# Shaping a minibinder for an ArsR/SmtB transcription factor

A tryptophan on a β-strand was the only aromatic residue at this binding site, surrounded by helices and loops bearing cysteines, aliphatic side chains and a few charges. It belonged to the target, an ArsR/SmtB family transcription factor from Thiomicrorhabdus, possibly represented by just one domain. All structures and binding effects described here came from a prediction model, not from experiments.

Target sequence: MSELQQSAQFFKALSEPVRLRILNLLLHSDAEICVCALIEALDIPQSVISRHLAYLRKAELVQARREGVWMHYSLHAQMPTMYRSVLAEFKRGSLSEPQLKADFDKIGCVLCVSA

Starting binder sequence: GALEAARQAFRRVMRAGPKDLPRRFRELKDAVRRLEREARRTGDPEAARAYERKANNYRMMIRQYEQQ

Here is the predicted structure of the unmutated complex.
């Protein structure tokens, strides 16, 4: 795949709201996120989330790790510098968008145990 | 209510070690049954849809666990 085609694939991956919601959560996390937690926080059907995670994985923006019955996702370890720069700018402004802020607050609640 | 109880059961599943996982999934399944009943009882269509969406997502996770 050429660098031009790879760049086009990258920007196509960012042009979908559900994928941006997933990326927002991963960008604000210091650790992997279980697919189960993504499904809970985003509150959309599991099949939809799974399809978009596969898209992001094929675009090499995320990576997956299996742990027993659980799948964990994180940002891909090796991204071109341009991709990291674009994603950093998205992250910097993302929480001013109401849906992305709500997702961020929700995942914090899902991952944090209250008594 | 039924929605919050299901959320709490789900959190216990996410935190469970391997030896507790079967019990926690059984508790989640029970909480999902209660949530499904509440979805049928509520007069608020938006609440019913929200309850059903949660229940369906939890059911899918339970099925994946039971198929392992």
């Amino acid at each position: 795949m050429s660098e031009l085609q790879q760049s086009a694939q990258f920007f196509k991956a960012l042009s979908e709201p559900v994928r941006l919601r997933i990326l927002n959560l991963l960008l604000h996390s210091d650790a992997e996120i279980c697919v189960c937690a993504l499904i809970e926080a985003l509150d959309i059907p599991q099949s939809v989330i799974s399809r978009h995670l596969a898209y992001l994985r094929k675009a090499e923006l995320v990576q997956a790790r299996r742990e027993g019955v659980w799948m964990h996702y994180s940002l891909h370890a090796q991204m071109p510098t341009m991709y990291r720069s674009v994603l950093a700018e998205f992250k910097r402004g993302s929480l001013s968008e109401p849906q992305l802020k709500a997702d961020f607050d929700k995942i914090g609640c899902v991952l944090c145990v209250s008594a | 209510g039924a929605l919050e109880a299901a959320r709490q059961a789900f959190r216990r599943v996410m935190r469970a070690g391997p030896k507790d996982l079967p019990r926690r999934f059984r508790e989640l399944k029970d909480a999902v049954r209660r949530l499904e009943r509440e979805a049928r009882r509520t007069g608020d269509p938006e609440a019913a849809r929200a309850y059903e969406r949660k229940a369906n997502n939890y059911r899918m996770m339970i099925r994946q666990y039971e198929q392992q």

The 68-residue minibinder faced the target mainly with its first and third helices. Each new design was made from the current lead, initially this starting sequence, and compared with it.

## 1. Q8E

Gln8, on the binder's first helix, only grazed the target's Ser114. Changing it to glutamate left computed binding about the same, and the mutation was not kept. Glu8 made no lasting contact, so the added charge probably had little to act on.

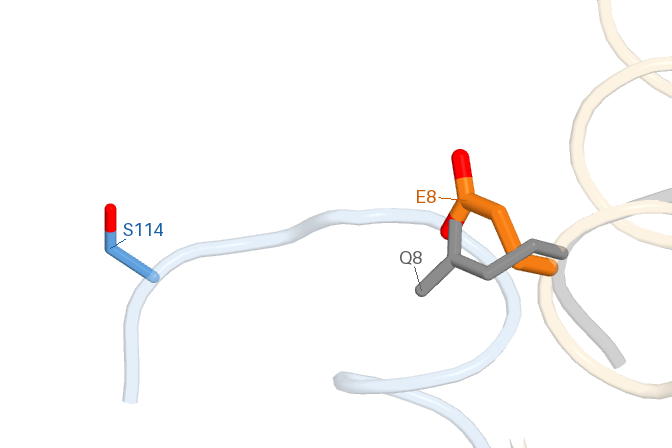
Q8E near the target's Ser114, with the old side chain in gray, the new one in orange and target residues in blue. In every panel, a dashed line is a polar contact in that particular model; the text goes by what most predictions agree on, which may be fewer bonds.

## 2. F10K

Nearby on that helix, Phe10 rested against the target's Cys36 and Glu40. Lysine in its place brought a large predicted loss and was discarded. No reliable bound arrangement emerged. Although lysine could in principle pair with Glu40, burying its charge in a spot suited to a nonpolar ring was probably too costly.

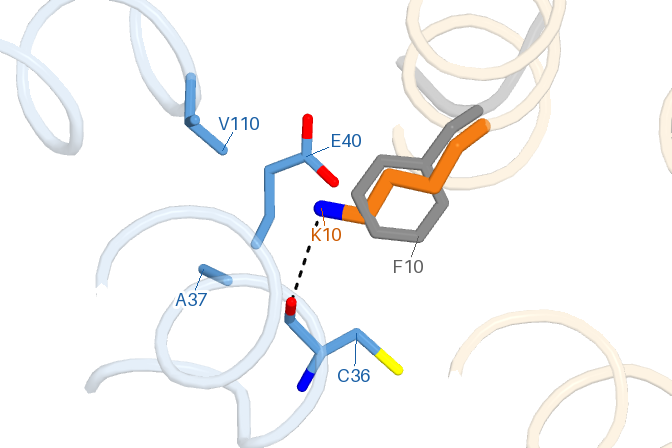
F10K with the target's Cys36, Ala37, Glu40 and Val110.

## 3. R15K

Arg15 of the first helix lay against the target's Val113. Swapping it for lysine made no appreciable difference to predicted binding, so the current lead stood. Lys15 kept the contact, presumably because both side chains offer a hydrocarbon stem for valine to lean on.

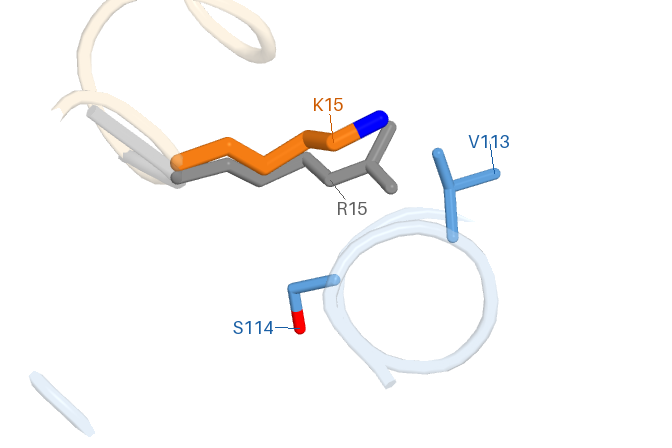
R15K beside the target's Val113 and Ser114.

## 4. R7S

The first helix also placed Arg7 near another positive charge, the target's Lys106. With serine there, computed binding held level, and the mutation was set aside.

Ser7 hydrogen-bonded to the target's Glu40. Elsewhere, the binder's Asn57 gained contact with the target's Pro45, while the binder's Met61 lost the target's Ile39. Trading a possible repulsion for a hydrogen bond apparently offered no net benefit.

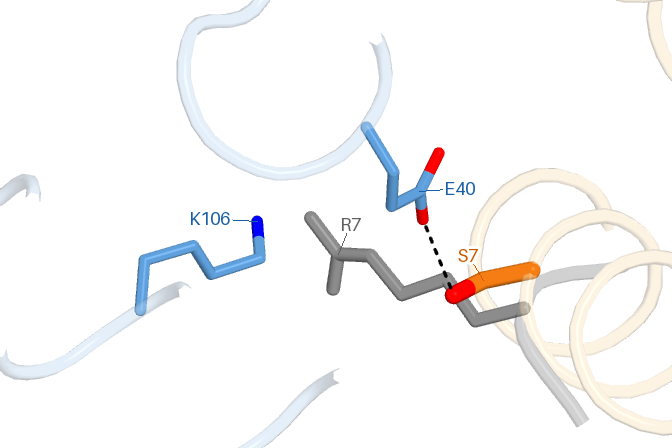
R7S with the target's Glu40 and Lys106.

## 5. K54I

On the binder's third helix, Lys54 formed salt bridges with the target's Glu40 and Asp43 and hydrogen-bonded to the Glu40 backbone, though it too sat near Lys106. Computed binding went down when it became isoleucine, and lysine stayed.

The complex could no longer be modelled with confidence. Isoleucine can form neither salt bridges nor side-chain hydrogen bonds, and those interactions likely outweighed any repulsion from Lys106.

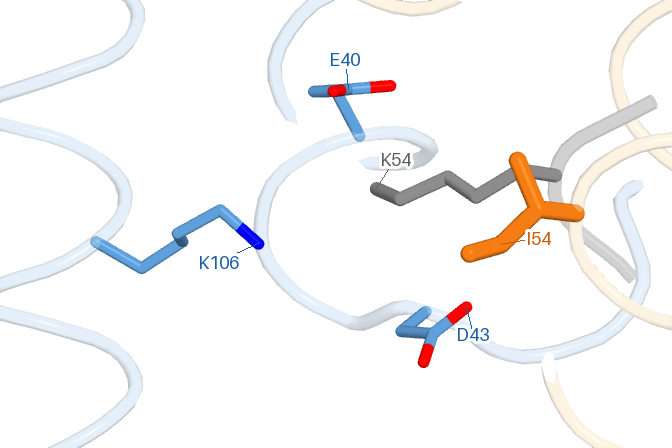
K54I among the target's Glu40, Asp43 and Lys106.

## 6. Q8L

This design replaced the binder's Gln8, which brushed the target's Ser114, with leucine. Predicted binding was essentially unchanged, as was the current lead. Like glutamate, leucine found no steady partner, suggesting that position 8 lay outside the working interface.

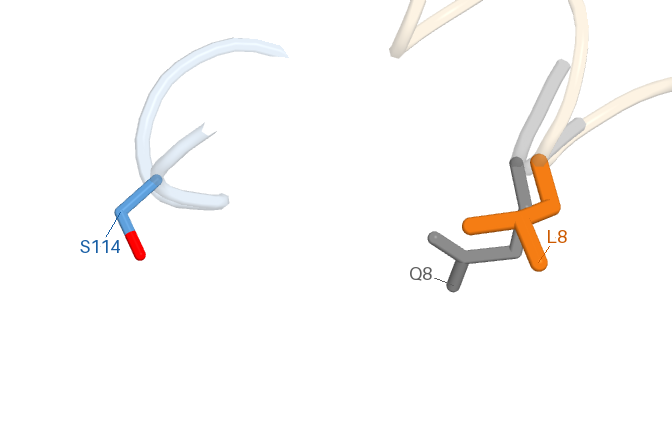
Q8L near the target's Ser114.

## 7. F25L and N57M

Phe25, on the binder's second helix, lightly touched the target's Trp70. Asn57, on the third, sat against the target's Ile39 and hydrogen-bonded to the backbone of Ile44 and Gln46. Mutating them to leucine and methionine, respectively, produced a large predicted loss, and neither was retained.

The binder had no dependable placement. Methionine lacks the amide that made those hydrogen bonds, but the smaller Leu25 might also have loosened the binder's own packing. This design could not separate the two effects.

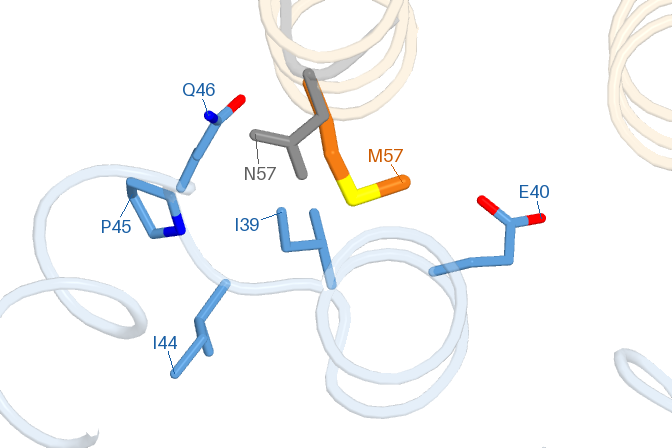
N57M, with the variant overlaid on the earlier design's pose, beside the target's Ile39, Glu40, Ile44, Pro45 and Gln46.

## 8. R53M

Arg53 on the third helix engaged the target's Asp43 through packing, a salt bridge and a hydrogen bond to its backbone. Methionine gave a predicted gain, and this design became the current lead.

Met53 lay along the target loop of Asp43, Ile44 and Pro45. The binder's Asn57 added packing against Pro45 and Gln46, and its Met60 also reached Gln46. A flexible nonpolar chain seemingly fitted this loop better than a charged one, perhaps letting the helix settle closer.

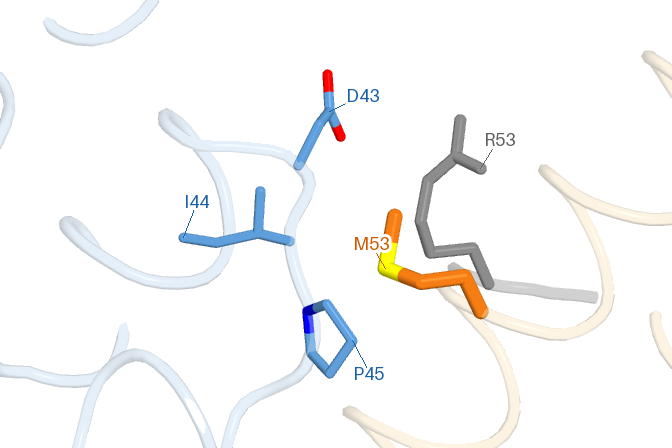
R53M against the target's Asp43, Ile44 and Pro45.

## 9. Y58F

Tyr58, also on the third helix, both leaned on and hydrogen-bonded to the target's Glu40. Removing its hydroxyl by mutation to phenylalanine lowered computed binding, so tyrosine remained.

Phe58 kept the packing but lost the hydrogen bond. The binder's Arg7 now formed a salt bridge with Glu40, and its Arg11 met the target's Val110, yet these did not compensate. The hydroxyl was probably a valuable partner for the carboxylate.

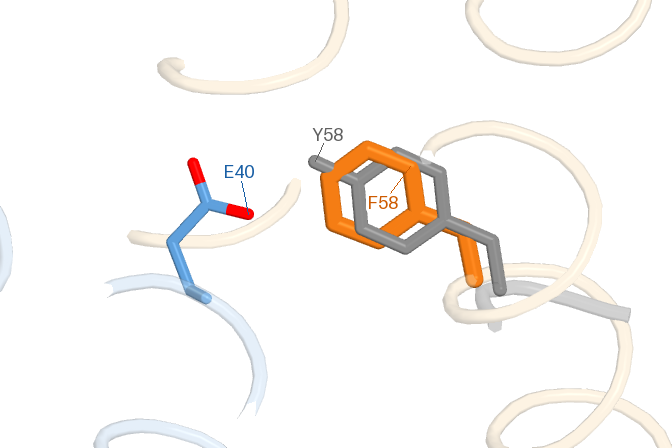
Y58F beside the target's Glu40.

## 10. F10M and M60S

Here Phe10 of the first helix, against the target's Cys36 and Glu40, became methionine, while Met60 of the third, against the target's Gln46, became serine. Computed binding went up, and both mutations entered the current lead.

Met10 only skimmed the ring's former partners, and Ser60 hydrogen-bonded to Gln46. Neither could be credited alone. Still, the contrast with F10K suggested that position 10 could do without a ring if it stayed nonpolar.

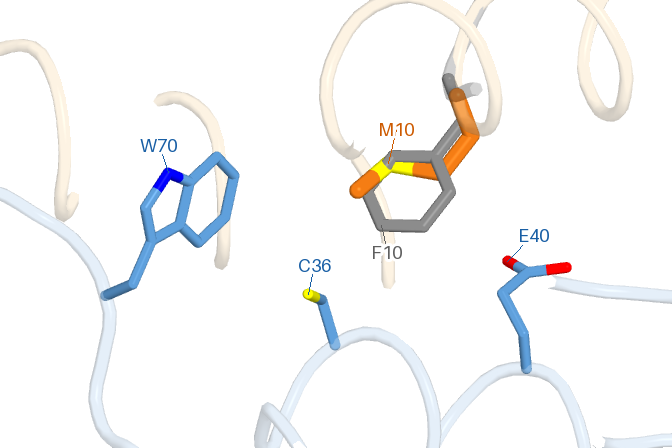
F10M with the target's Cys36, Glu40 and Trp70.

## 11. Y65H

Late in the third helix, Tyr65 pressed against the target's Val69. Histidine there resulted in a predicted loss and was dropped. His65 hardly reached the valine, and its smaller, more polar ring was likely a poorer cover for that hydrophobic side chain.

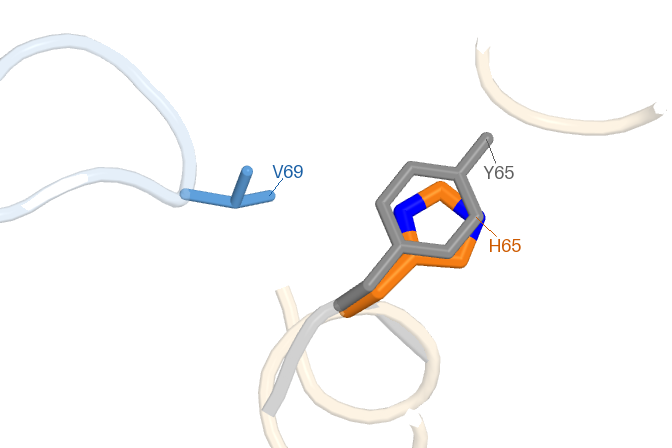
Y65H near the target's Val69.

## 12. N57S

The binder's Asn57 now nestled against the target's Ile39, Pro45 and Gln46 while hydrogen-bonding to the backbone of Ile44 and Gln46. Shortening it to serine sent computed binding down steeply, and the current lead was kept.

The modelled complex became uncertain. Serine is polar too, but its single hydroxyl probably could not span both backbone partners or fill the same space.

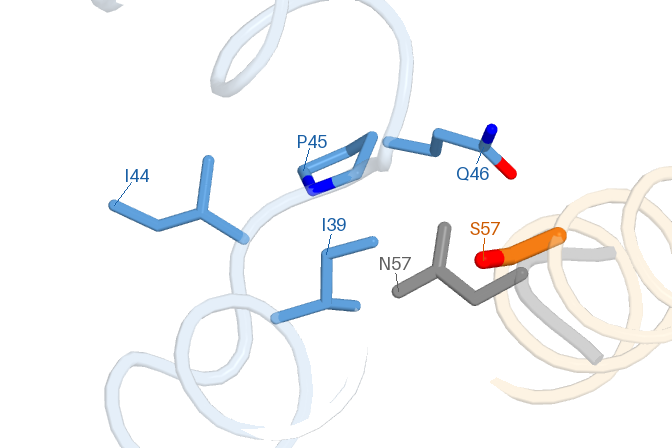
N57S with the target's Ile39, Ile44, Pro45 and Gln46.

## 13. N57Q

Next, the same asparagine, with its packing and backbone hydrogen bonds, was lengthened by one carbon to glutamine. The predicted loss was large, and asparagine stayed.

Gln57 retained only the hydrogen bond to the target's Ile44 backbone, and the binder's Met53 lost its hold on Asp43, Ile44 and Pro45. The longer chain may have pushed the helix off the loop. Together with the serine design, this suggested that the site required an amide of just the right reach.

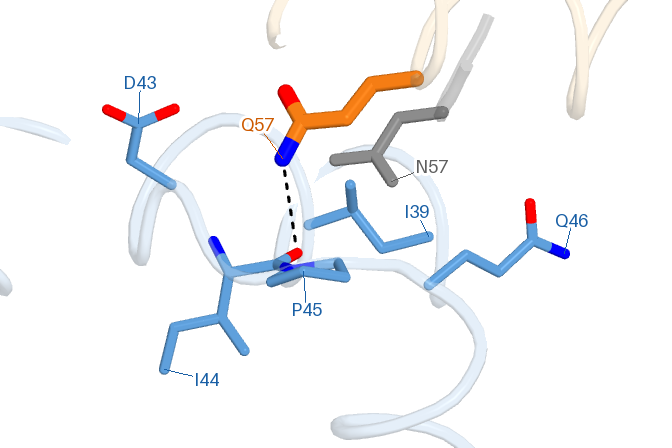
N57Q with the target's Ile39, Asp43, Ile44, Pro45 and Gln46.

## 14. M61Q and Q68Y

Met61 on the third helix contacted the target's Cys36 and Ile39, and the binder's terminal Gln68 touched the target's Val69. They became glutamine and tyrosine, respectively. The pair delivered a predicted gain and was carried forward.

Gln61 preserved methionine's contacts, while Tyr68 covered the target's Gly68 as well as Val69. The binder's Ser60 lost its hydrogen bond to Gln46. A flat ring can lie well against glycine's exposed backbone, but the gain could not be assigned to either mutation.

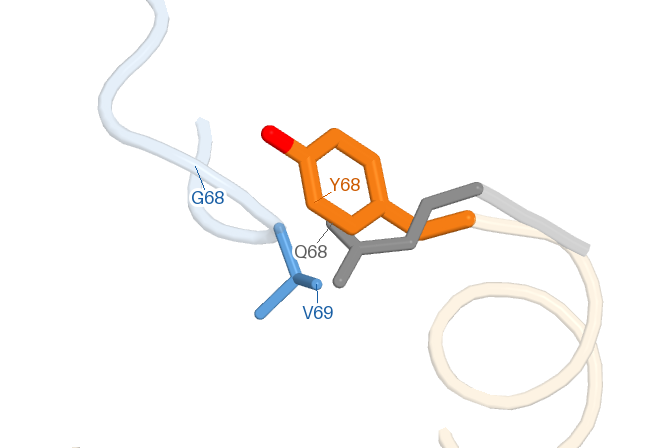
Q68Y against the target's Gly68 and Val69.

## 15. R7F

The binder's Arg7, still close to the target's positively charged Lys106, was changed to phenylalanine. Up went computed binding, making this design the current lead.

Phe7 settled against the target's Glu40, Cys109 and Val110. Within the reshaped interface, the binder's Met10 reached the target's Trp70, its Tyr65 left Val69, and its Lys54 came near Lys106. Since serine had removed the same charge without benefit in an earlier design, the new hydrophobic packing was the likelier explanation.

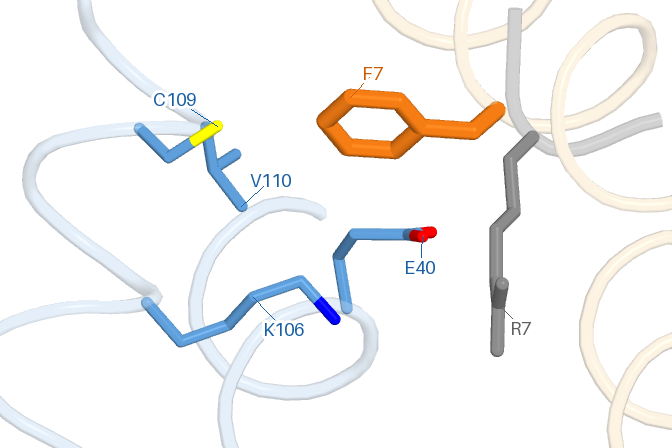
R7F among the target's Glu40, Lys106, Cys109 and Val110.

## 16. V13L and Q61W

Val13 on the first helix touched the target's Trp70, and Gln61 on the third touched the target's Cys36 and Ile39. Enlarging them to leucine and tryptophan, respectively, caused a large predicted loss, and both were discarded.

Leu13 still met Trp70. Trp61 kept its predecessor's partners and added the target's Val35 and Trp70, while the binder's Phe25 lost contact with Trp70. The extra bulk may have crowded this region, although either mutation could have been responsible.

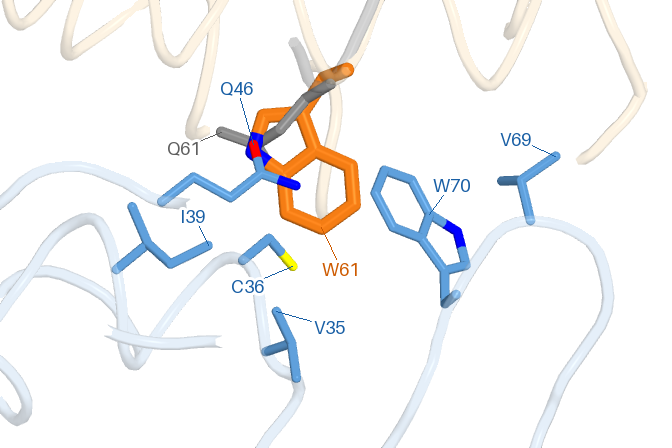
Q61W with the target's Val35, Cys36, Ile39, Gln46, Val69 and Trp70.

## What the target wants from a binder

The best design overall was design 15, carrying R7F, F10M, R53M, M60S, M61Q and Q68Y. Its interface was modelled with confidence, and its predicted binding far exceeded that of the start.

Final binder sequence: GALEAAFQAMRRVMRAGPKDLPRRFRELKDAVRRLEREARRTGDPEAARAYEMKANNYRSQIRQYEQY

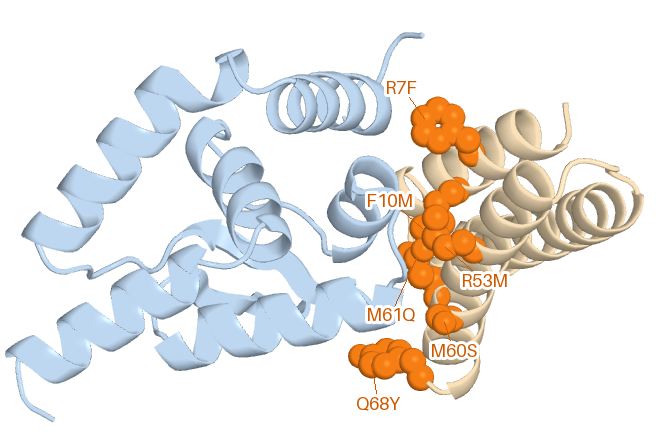
The final complex, with the target in pale blue, the binder in pale orange and side chains that differ from the start as orange spheres.

The predictions favored a precise polar center on the binder's third helix: Asn57 for the target's Ile44 and Gln46 backbone, Lys54 for Glu40 and Asp43, and the Tyr58 hydroxyl for Glu40.

Around it, they favored nonpolar packing, with the binder's Met53 along the target's Asp43 to Pro45 loop and its Phe7 against Cys109 and Val110. In the final model, the binder's Met10, Val13 and Phe25 gathered around the target's Trp70, and its Met14 covered Cys36, Ala37 and Val110. Binder position 61 accommodated methionine or glutamine, and Tyr68 capped the target's Gly68 and Val69. Positions 8 and 15 were indifferent to the mutations tried.

The predictions argued against resizing the binder's Asn57, stripping the polar groups from positions 54 or 58, placing lysine at 10 or histidine at 65, and enlarging positions 13 and 61 together.